The target is the Mub B2-like domain-containing protein from Lactobacillus helveticus.

Target sequence: MKHGTVTYNPHDNPAKPGEPINPNDPNSPKVTDNDVDYSKSVKETIHYVGAGDQTPSDNVQNVTLTRSITVDRVTGNIISSTKWQPSQIDYK

Starting minibinder, 86 residues: SETFIFNFKTPDEVKAFIREKKAAARRTKDKIDFLDKNGLDEDLDQELDDLLEVLNLMIRAGYKMLSQAQRYPGLQATYTMTFKNN

Predicted complex (target, then binder):
């Protein structure tokens, strides 16, 4: 017997822990923290000193890494995930 | 959250930082290629992909710092990387 799947990611199908995986069956397995471990943020800061009036200003970069996580709708087990990829970079 | 810090006082220290991170990235990529070729250990492969992306960010920051350190004699800097799961 094959089980259906659901894929969670931040853009197309976000979810919250505690929600039923199958919204038509509130007694189905619940979304776990691991099912939505699909986003992380990295902040980089370079703070310069020592060149007097020529000292560069701070360089700040924010990067969001995202992935997709595929879950078995019947068991709630994670089947697979995609590789982490940059999805957003903020430059200042 | 986790924090990585690197400080430099000379351009040679930045060059050493870049060399170290490039070497680590090559080792990490080689491990990923081995695991992918042999269909092994998806969890480890995923951890190594995360590390490779982080190392590439550090290398890029290293080149930014090197460019400024070569342009402005006496320049020093603190590089900080902070991680947060969302």
């Amino acid at each position: 017997m094959k089980h259906g799947t659901v894929t969670y990611n931040p853009h197309d199908n976000p979810a919250k822990p505690g929600e039923p995986i199958n919204p038509n069956d509130p007694n189905s397995p619940k979304v776990t923290d691991n099912d939505v471990d699909y986003s992380k943020s990295v902040k980089e800061t370079i703070h310069y000193v020592g060149a007097g009036d020529q000292t560069p200003s701070d360089n700040v970069q924010n990067v969001t890494l995202t992935r997709s996580i595929t879950v078995d709708r019947v068991t709630g087990n994670i089947i697979s995930s995609t590789k982490w990829q940059p999805s957003q970079i903020d430059y200042k | 959250s986790e924090t990585f810090i690197f400080n430099f006082k000379t351009p040679d220290e930045v060059k050493a930082f870049i060399r170290e991170k490039k070497a680590a990235a090559r080792r990490t990529k080689d491990k990923i290629d081995f695991l992918d070729k042999n269909g092994l250990d998806e969890d480890l492969d995923q951890e190594l992909d995360d590390l490779l992306e982080v190392l590439n960010l550090m290398i890029r920051a290293g080149y930014k710092m090197l460019s400024q350190a070569q342009r402005y004699p006496g320049l020093q800097a603190t590089y900080t990387m902070t991680f947060k799961n969302n």

All structures and changes in binding described here are computational predictions, not measurements.

## Variant 1: positions 46, 64 and 86

With glutamate in place of Gln46, alanine in place of Lys64 and tyrosine in place of Asn86, the binder is predicted to perform on a par with the running best, here the starting design.

On the binder's second helix, position 46 trades packing against target Lys83 for a hydrogen bond to target Ser81, and position 64 loses its hydrogen bond to target Gln61. At the binder's tail, Asn86 hydrogen-bonds to target Ser39 and Ser41, which tyrosine only grazes. These bonds may matter little, or gains may offset losses. The edits are not kept.

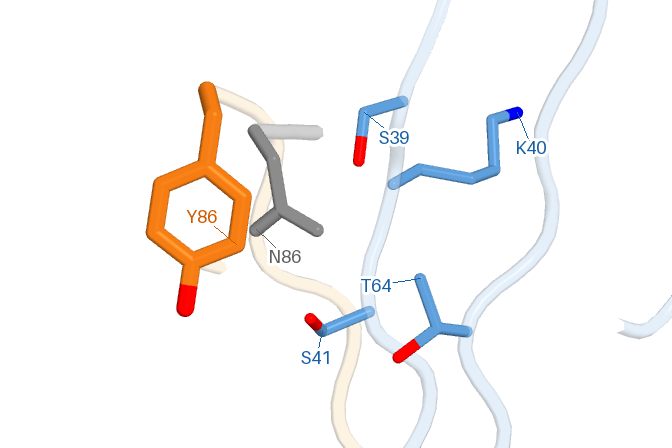
Tyrosine (orange) in place of binder Asn86 (gray), with target Ser39, Lys40, Ser41 and Thr64 in blue. Each close-up shows one of several predicted models, with close polar atoms joined by dashes; some don't hold up in repeat predictions, and the text doesn't count them.

## Variant 2: position 68

With isoleucine in place of Gln68, predicted recognition of the target is about equal to that of the running best. From the second helix, glutamine rests against target Tyr48 and Pro56, while isoleucine reaches only Tyr48. A more hydrophobic side chain brings no evident benefit, and Gln68 stays.

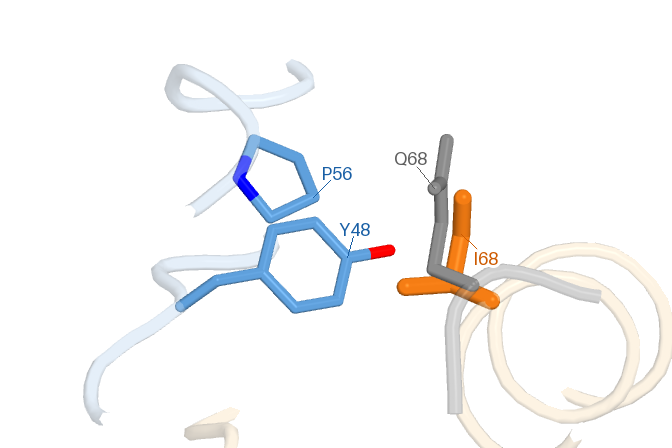
Isoleucine in place of binder Gln68, with target Tyr48 and Pro56.

## Variant 3: position 79

If the binder takes arginine in place of Tyr79, binding is expected to go down. This position lies on the binder's second strand, which pairs with a target strand through backbone hydrogen bonds. Tyrosine lies against target Glu44 and hydrogen-bonds to it; arginine also lies against it and forms a salt bridge.

Opposite charges do not guarantee a gain. The rigid ring plausibly fits better than a flexible, charged side chain that is costly to take out of water. Tyr79 stays.

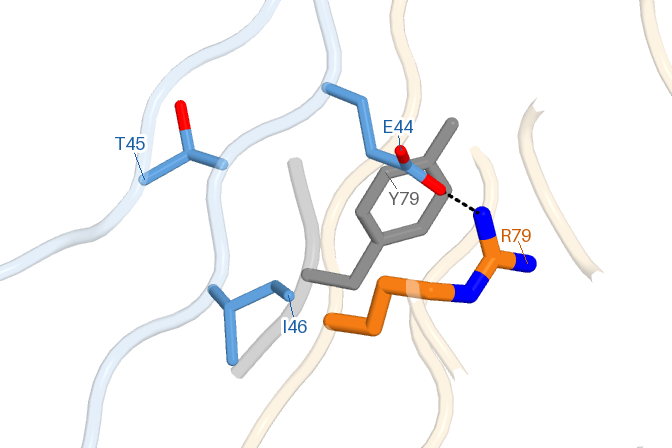
Arginine in place of binder Tyr79, with target Glu44, Thr45 and Ile46.

## Variant 4: position 36

Judged against the running best, the variant with asparagine in place of Asp36 has a modelled hold that is neither firmer nor looser. The aspartate, on the first helix, forms a salt bridge with target Lys83, whereas asparagine makes no lasting contact. Elsewhere, binder Lys64 gains a hydrogen bond to target Asn59. The bridge appears dispensable, but the edit is not kept.

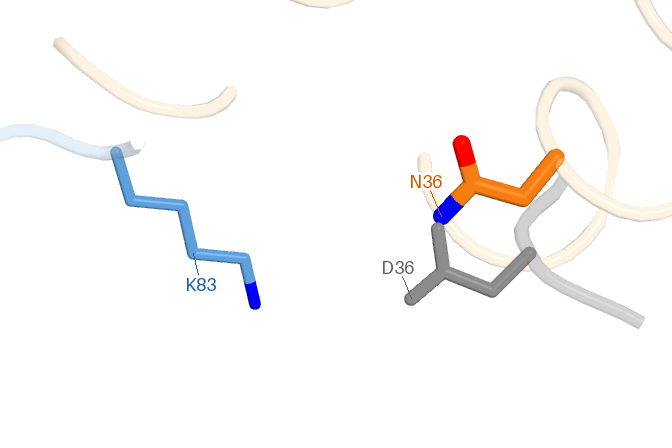
Asparagine in place of binder Asp36, with target Lys83.

## Variant 5: position 85

Aspartate in place of Asn85 is predicted to be neutral for binding. At the end of the second strand, asparagine only brushes target Ser39 and Lys40, and aspartate has no settled partner. There is probably little to lose here, and packing shifts elsewhere bring no net change. The starting design remains the running best.

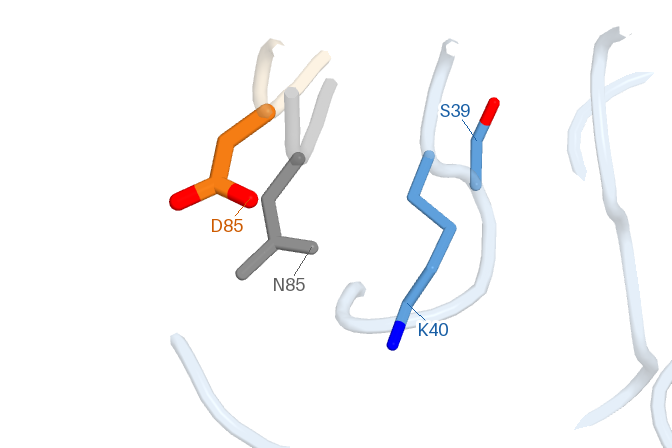
Aspartate in place of binder Asn85, with target Ser39 and Lys40.

## Variant 6: position 50

Against the target, the form with leucine in place of Asp50 is predicted to perform better than the running best. On the second helix, aspartate forms a salt bridge with target Lys40 and sits against target Trp84. Leucine gives up the bridge and packs against both. Hydrogen bonds also appear from binder Asn85 to target Lys40 and from binder Lys64 to target Asn59.

A tryptophan ring and the carbon chain of a lysine offer a largely nonpolar surface, which likely suits leucine better than a carboxylate. Leu50 is carried forward.

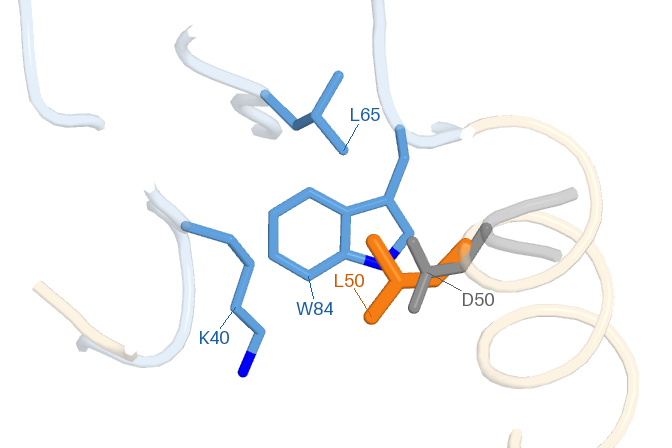
Leucine in place of binder Asp50, with target Lys40, Leu65 and Trp84.

## Variant 7: position 59

With valine in place of Ile59, computed recognition of the target matches that of the running best. Neither side chain at this second-helix position keeps in contact with the target, which probably explains why trimming a carbon has little effect. Ile59 stays.

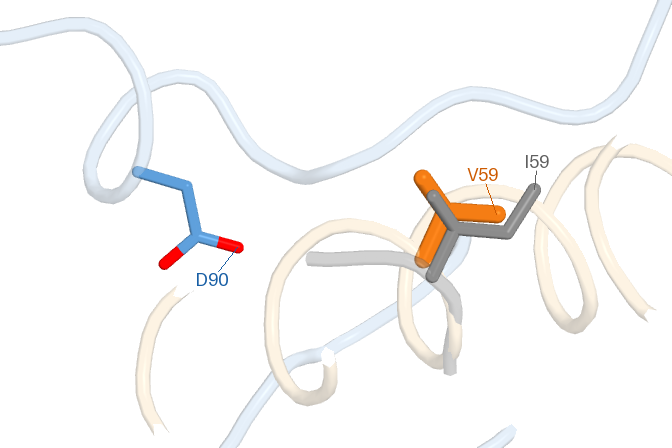
Valine in place of binder Ile59, with target Asp90.

## Variant 8: positions 50, 68 and 82

If the binder takes methionine in place of Leu50, methionine in place of Gln68 and arginine in place of Thr82, predicted binding stays flat. Binder Met50 keeps leucine's partners and also reaches target Leu65, while Met68 covers the same target residues as glutamine. On the second strand, Arg82 retains the backbone hydrogen bond to target Lys43. The result fits a general preference for nonpolar side chains at position 50, though no edit is isolated. None is kept.

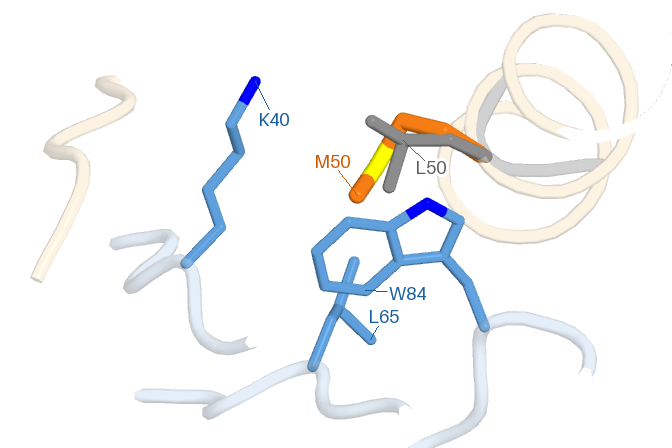
Methionine in place of binder Leu50, with target Lys40, Leu65 and Trp84.

## Variant 9: positions 29, 77 and 86

With glutamate in place of Lys29, valine in place of Ala77 and aspartate in place of Asn86, the predicted hold is neither firmer nor looser than that of the running best. Position 29, on the first helix, has no stable target contact either way. On the second strand, valine meets target Tyr48 as alanine does, and in the tail aspartate preserves the hydrogen bonds to target Ser39 and Ser41. The edited positions largely keep their roles, and the running best is unchanged.

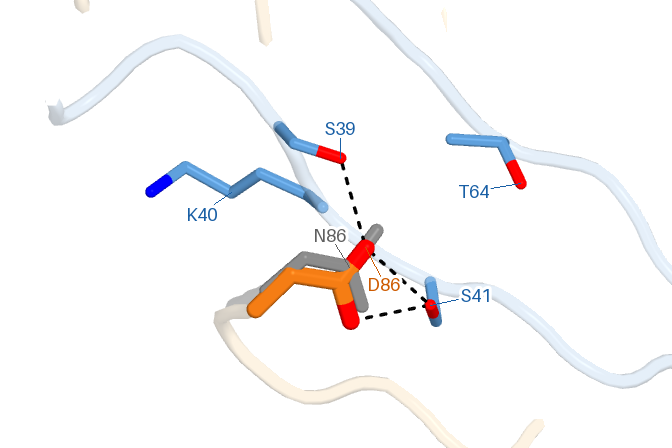
Aspartate in place of binder Asn86, with target Ser39, Lys40, Ser41 and Thr64.

## Variant 10: position 49

Serine in place of Asp49 is predicted to be favorable for binding. Both residues lie against target Lys83 from the second helix, but serine adds a hydrogen bond to the backbone of target Trp84. Around it, binder Ile32 now meets target Lys83, binder Gln46 bonds to the backbone of target Ser81, and binder Glu53 touches target Gln85.

The small hydroxyl side chain, able to donate or accept a hydrogen bond, may let the helices settle more snugly against the target. Ser49 joins Leu50 in the running best.

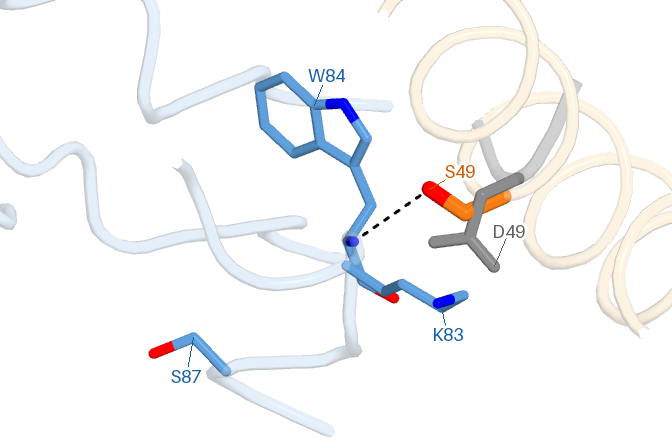
Serine in place of binder Asp49, with target Lys83, Trp84 and Ser87.

## Variant 11: position 53

The form with phenylalanine in place of Glu53 is predicted to perform worse against the target than the running best. From the second helix, glutamate lies along target Leu65, Gln85 and Pro86; phenylalanine exchanges Gln85 for target Val63. Binder Ser49 loses its hydrogen bond to target Trp84, and binder Ile32 leaves target Lys83. Although the ring finds nonpolar partners, its bulk may disturb the neighboring fit. Glu53 stays.

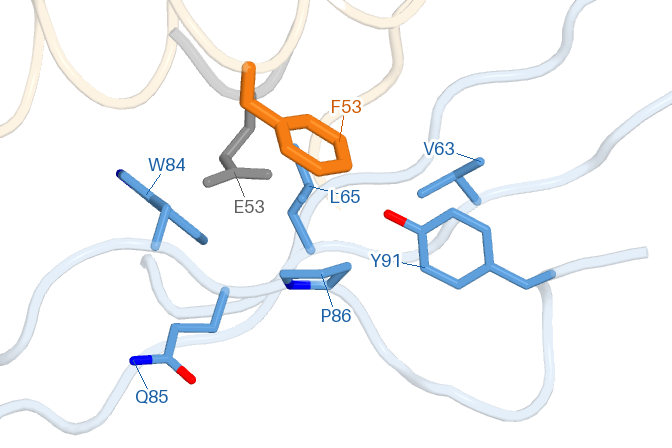
Phenylalanine in place of binder Glu53, with target Val63, Leu65, Trp84, Gln85, Pro86 and Tyr91.

## Variant 12: positions 32, 68 and 84

With alanine in place of Ile32, isoleucine in place of Gln68 and leucine in place of Lys84, predicted recognition is far poorer than in the running best. Before the edits, binder Ile32 touches target Lys83, binder Gln68 meets target Tyr48 and Pro56, and binder Lys84 pairs its strand backbone with target Ser41.

The variant cannot be placed reliably on the target, so no new contacts explain the drop. Isoleucine at 68 is tolerated alone in variant 2, which casts suspicion on the other edits or on the combination. None is kept.

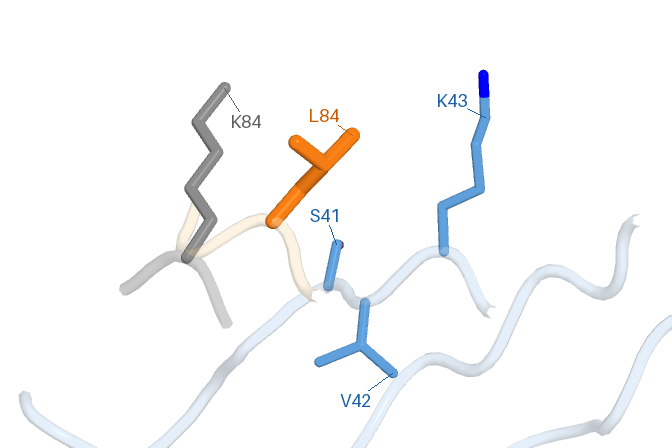
Leucine in place of binder Lys84, with target Ser41, Val42 and Lys43.

## Variant 13: position 65

If the binder carries isoleucine in place of Met65, binding is expected to stay level. Both side chains reach from the second helix to target Ile46, so either seems to supply enough nonpolar surface. Binder Lys64 loses its hydrogen bond to target Asn59 at no apparent cost. Met65 stays.

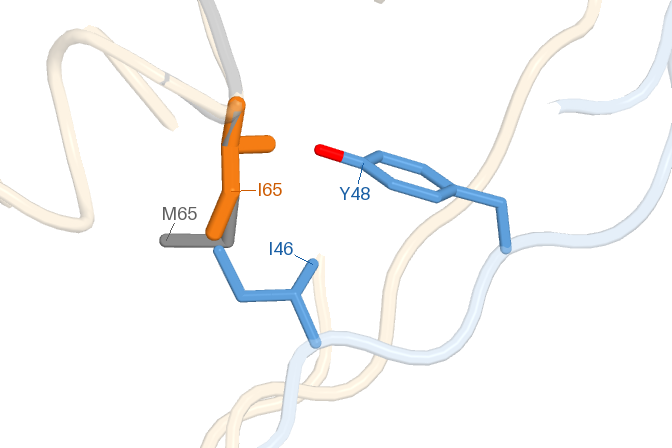
Isoleucine in place of binder Met65, with target Ile46 and Tyr48.

## Variant 14: positions 45, 82 and 83

Judged against the running best, the variant with isoleucine in place of Asp45, tryptophan in place of Thr82 and isoleucine in place of Phe83 has a firmer predicted hold.

On the second helix, Ile45 replaces a salt bridge to target Lys83 with packing. On the second strand, Trp82 keeps the backbone bond to target Lys43 and lays its ring against that residue and target Thr45. Binder Ile83 retains phenylalanine's contact with target Val42 and adds target Lys40. Each new side chain may benefit from covering a lysine's carbon chain, but none can be credited alone. All three are carried forward.

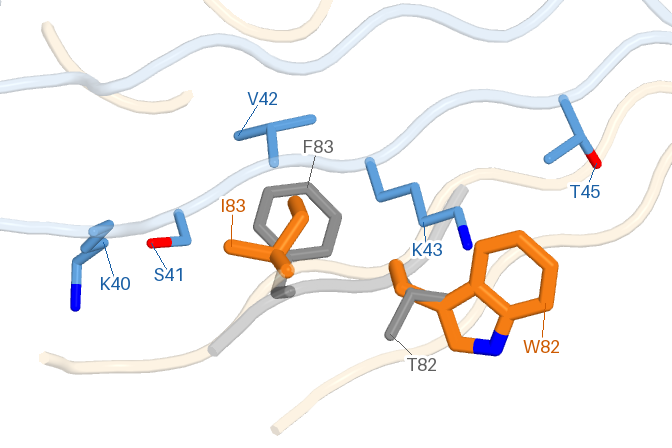
Tryptophan in place of binder Thr82 and isoleucine in place of binder Phe83, with target Lys40, Ser41, Val42, Lys43 and Thr45.

## Variant 15: position 45

Tyrosine in place of Ile45 is computed to be neutral for binding. Tyrosine also leans on target Lys83, while binder Ile32 and Asp36 lose their contacts with that lysine. The larger ring may make up for those losses without adding more. Ile45 stays.

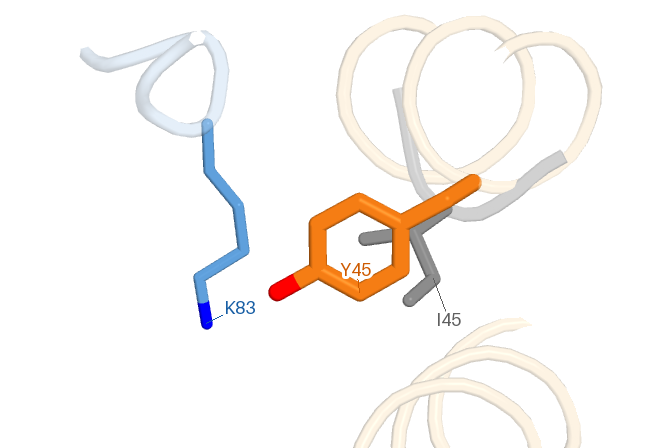
Tyrosine in place of binder Ile45, with target Lys83.

## Variant 16: positions 33, 64 and 82

The form with glutamate in place of Asp33, isoleucine in place of Lys64 and threonine in place of Trp82 is predicted to perform on a par with the running best. Position 33, on the first helix, makes no lasting target contact in either form. Binder Ile64 still touches target Ile46 but cannot hydrogen-bond to target Asn59 or Gln61. Binder Thr82 keeps the backbone bond and loses the ring's packing.

This suggests that tryptophan is not essential to the gain in variant 14, although the accompanying edits could mask a loss. The running best is unchanged.

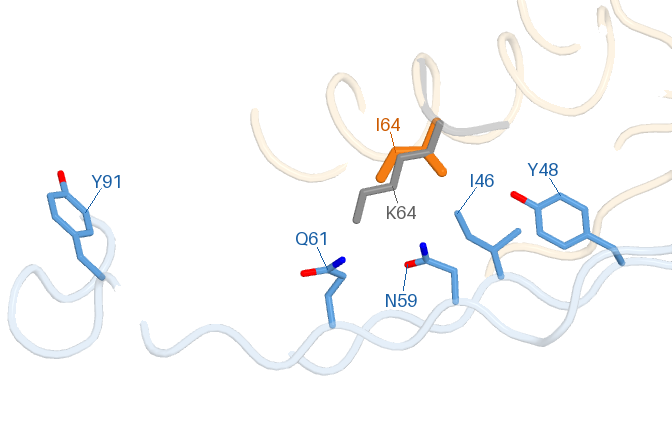
Isoleucine in place of binder Lys64, with target Ile46, Tyr48, Asn59, Gln61 and Tyr91.

## Variant 17: position 42

With lysine in place of Glu42, modelled recognition is about equal to that of the running best. On the second helix, glutamate only skims target Ser81, and lysine only skims target Ile79. The position seems too peripheral for a charge reversal to matter, and Glu42 stays.

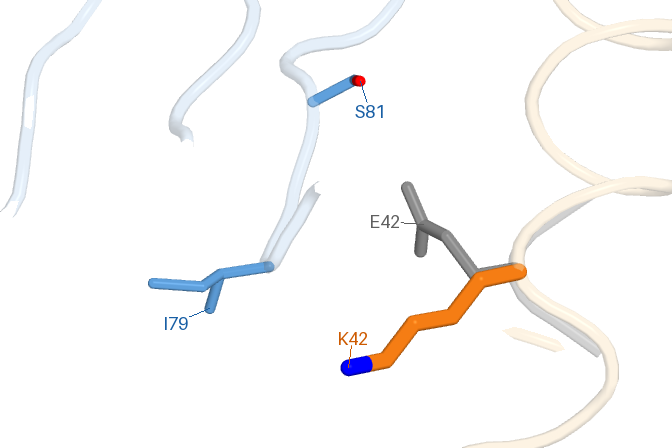
Lysine in place of binder Glu42, with target Ile79 and Ser81.

## The overall best design

Variant 14 is the overall best and is predicted to bind far better than the start, with a confidently modelled interface. It differs from the start by Ile45, Ser49, Leu50, Trp82 and Ile83.

Final sequence: SETFIFNFKTPDEVKAFIREKKAAARRTKDKIDFLDKNGLDEDLIQELSLLLEVLNLMIRAGYKMLSQAQRYPGLQATYTMWIKNN

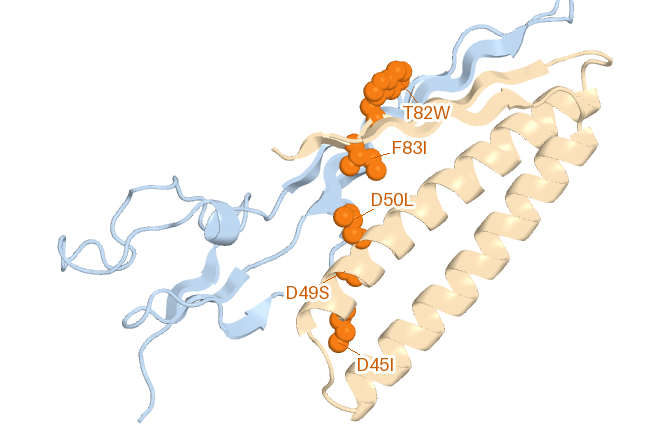
The whole final complex, with the target pale blue, the binder pale orange and the side chains that differ from the start as orange spheres.

## What this target wants

The predictions favor a binder that pairs a strand with the target and lays a helix alongside it. Binder residues 76 to 86 run along target Val49 to Ser39, held by backbone hydrogen bonds. Here tyrosine is preferred to arginine at binder position 79, facing target Glu44. The best design has nonpolar side chains at binder positions 82 and 83, though threonine may suffice at 82.

On the second helix, the predictions favor a nonpolar residue such as leucine at 50, against target Lys40 and Trp84, and a small hydrogen-bonding serine at 49, reaching the backbone of that tryptophan. Isoleucine or tyrosine at 45 covers target Lys83, and methionine or isoleucine at 65 covers target Ile46. Every improving variant removes an aspartate from this helix, which suggests that the target's lysines serve better as packing surfaces than as salt-bridge partners.

The predictions argue against arginine at binder position 79, a bulky ring in place of Glu53, and the combination of Ala32, Ile68 and Leu84. The edits tried at peripheral binder positions, such as 42, 59 and 85, offer no predicted gain.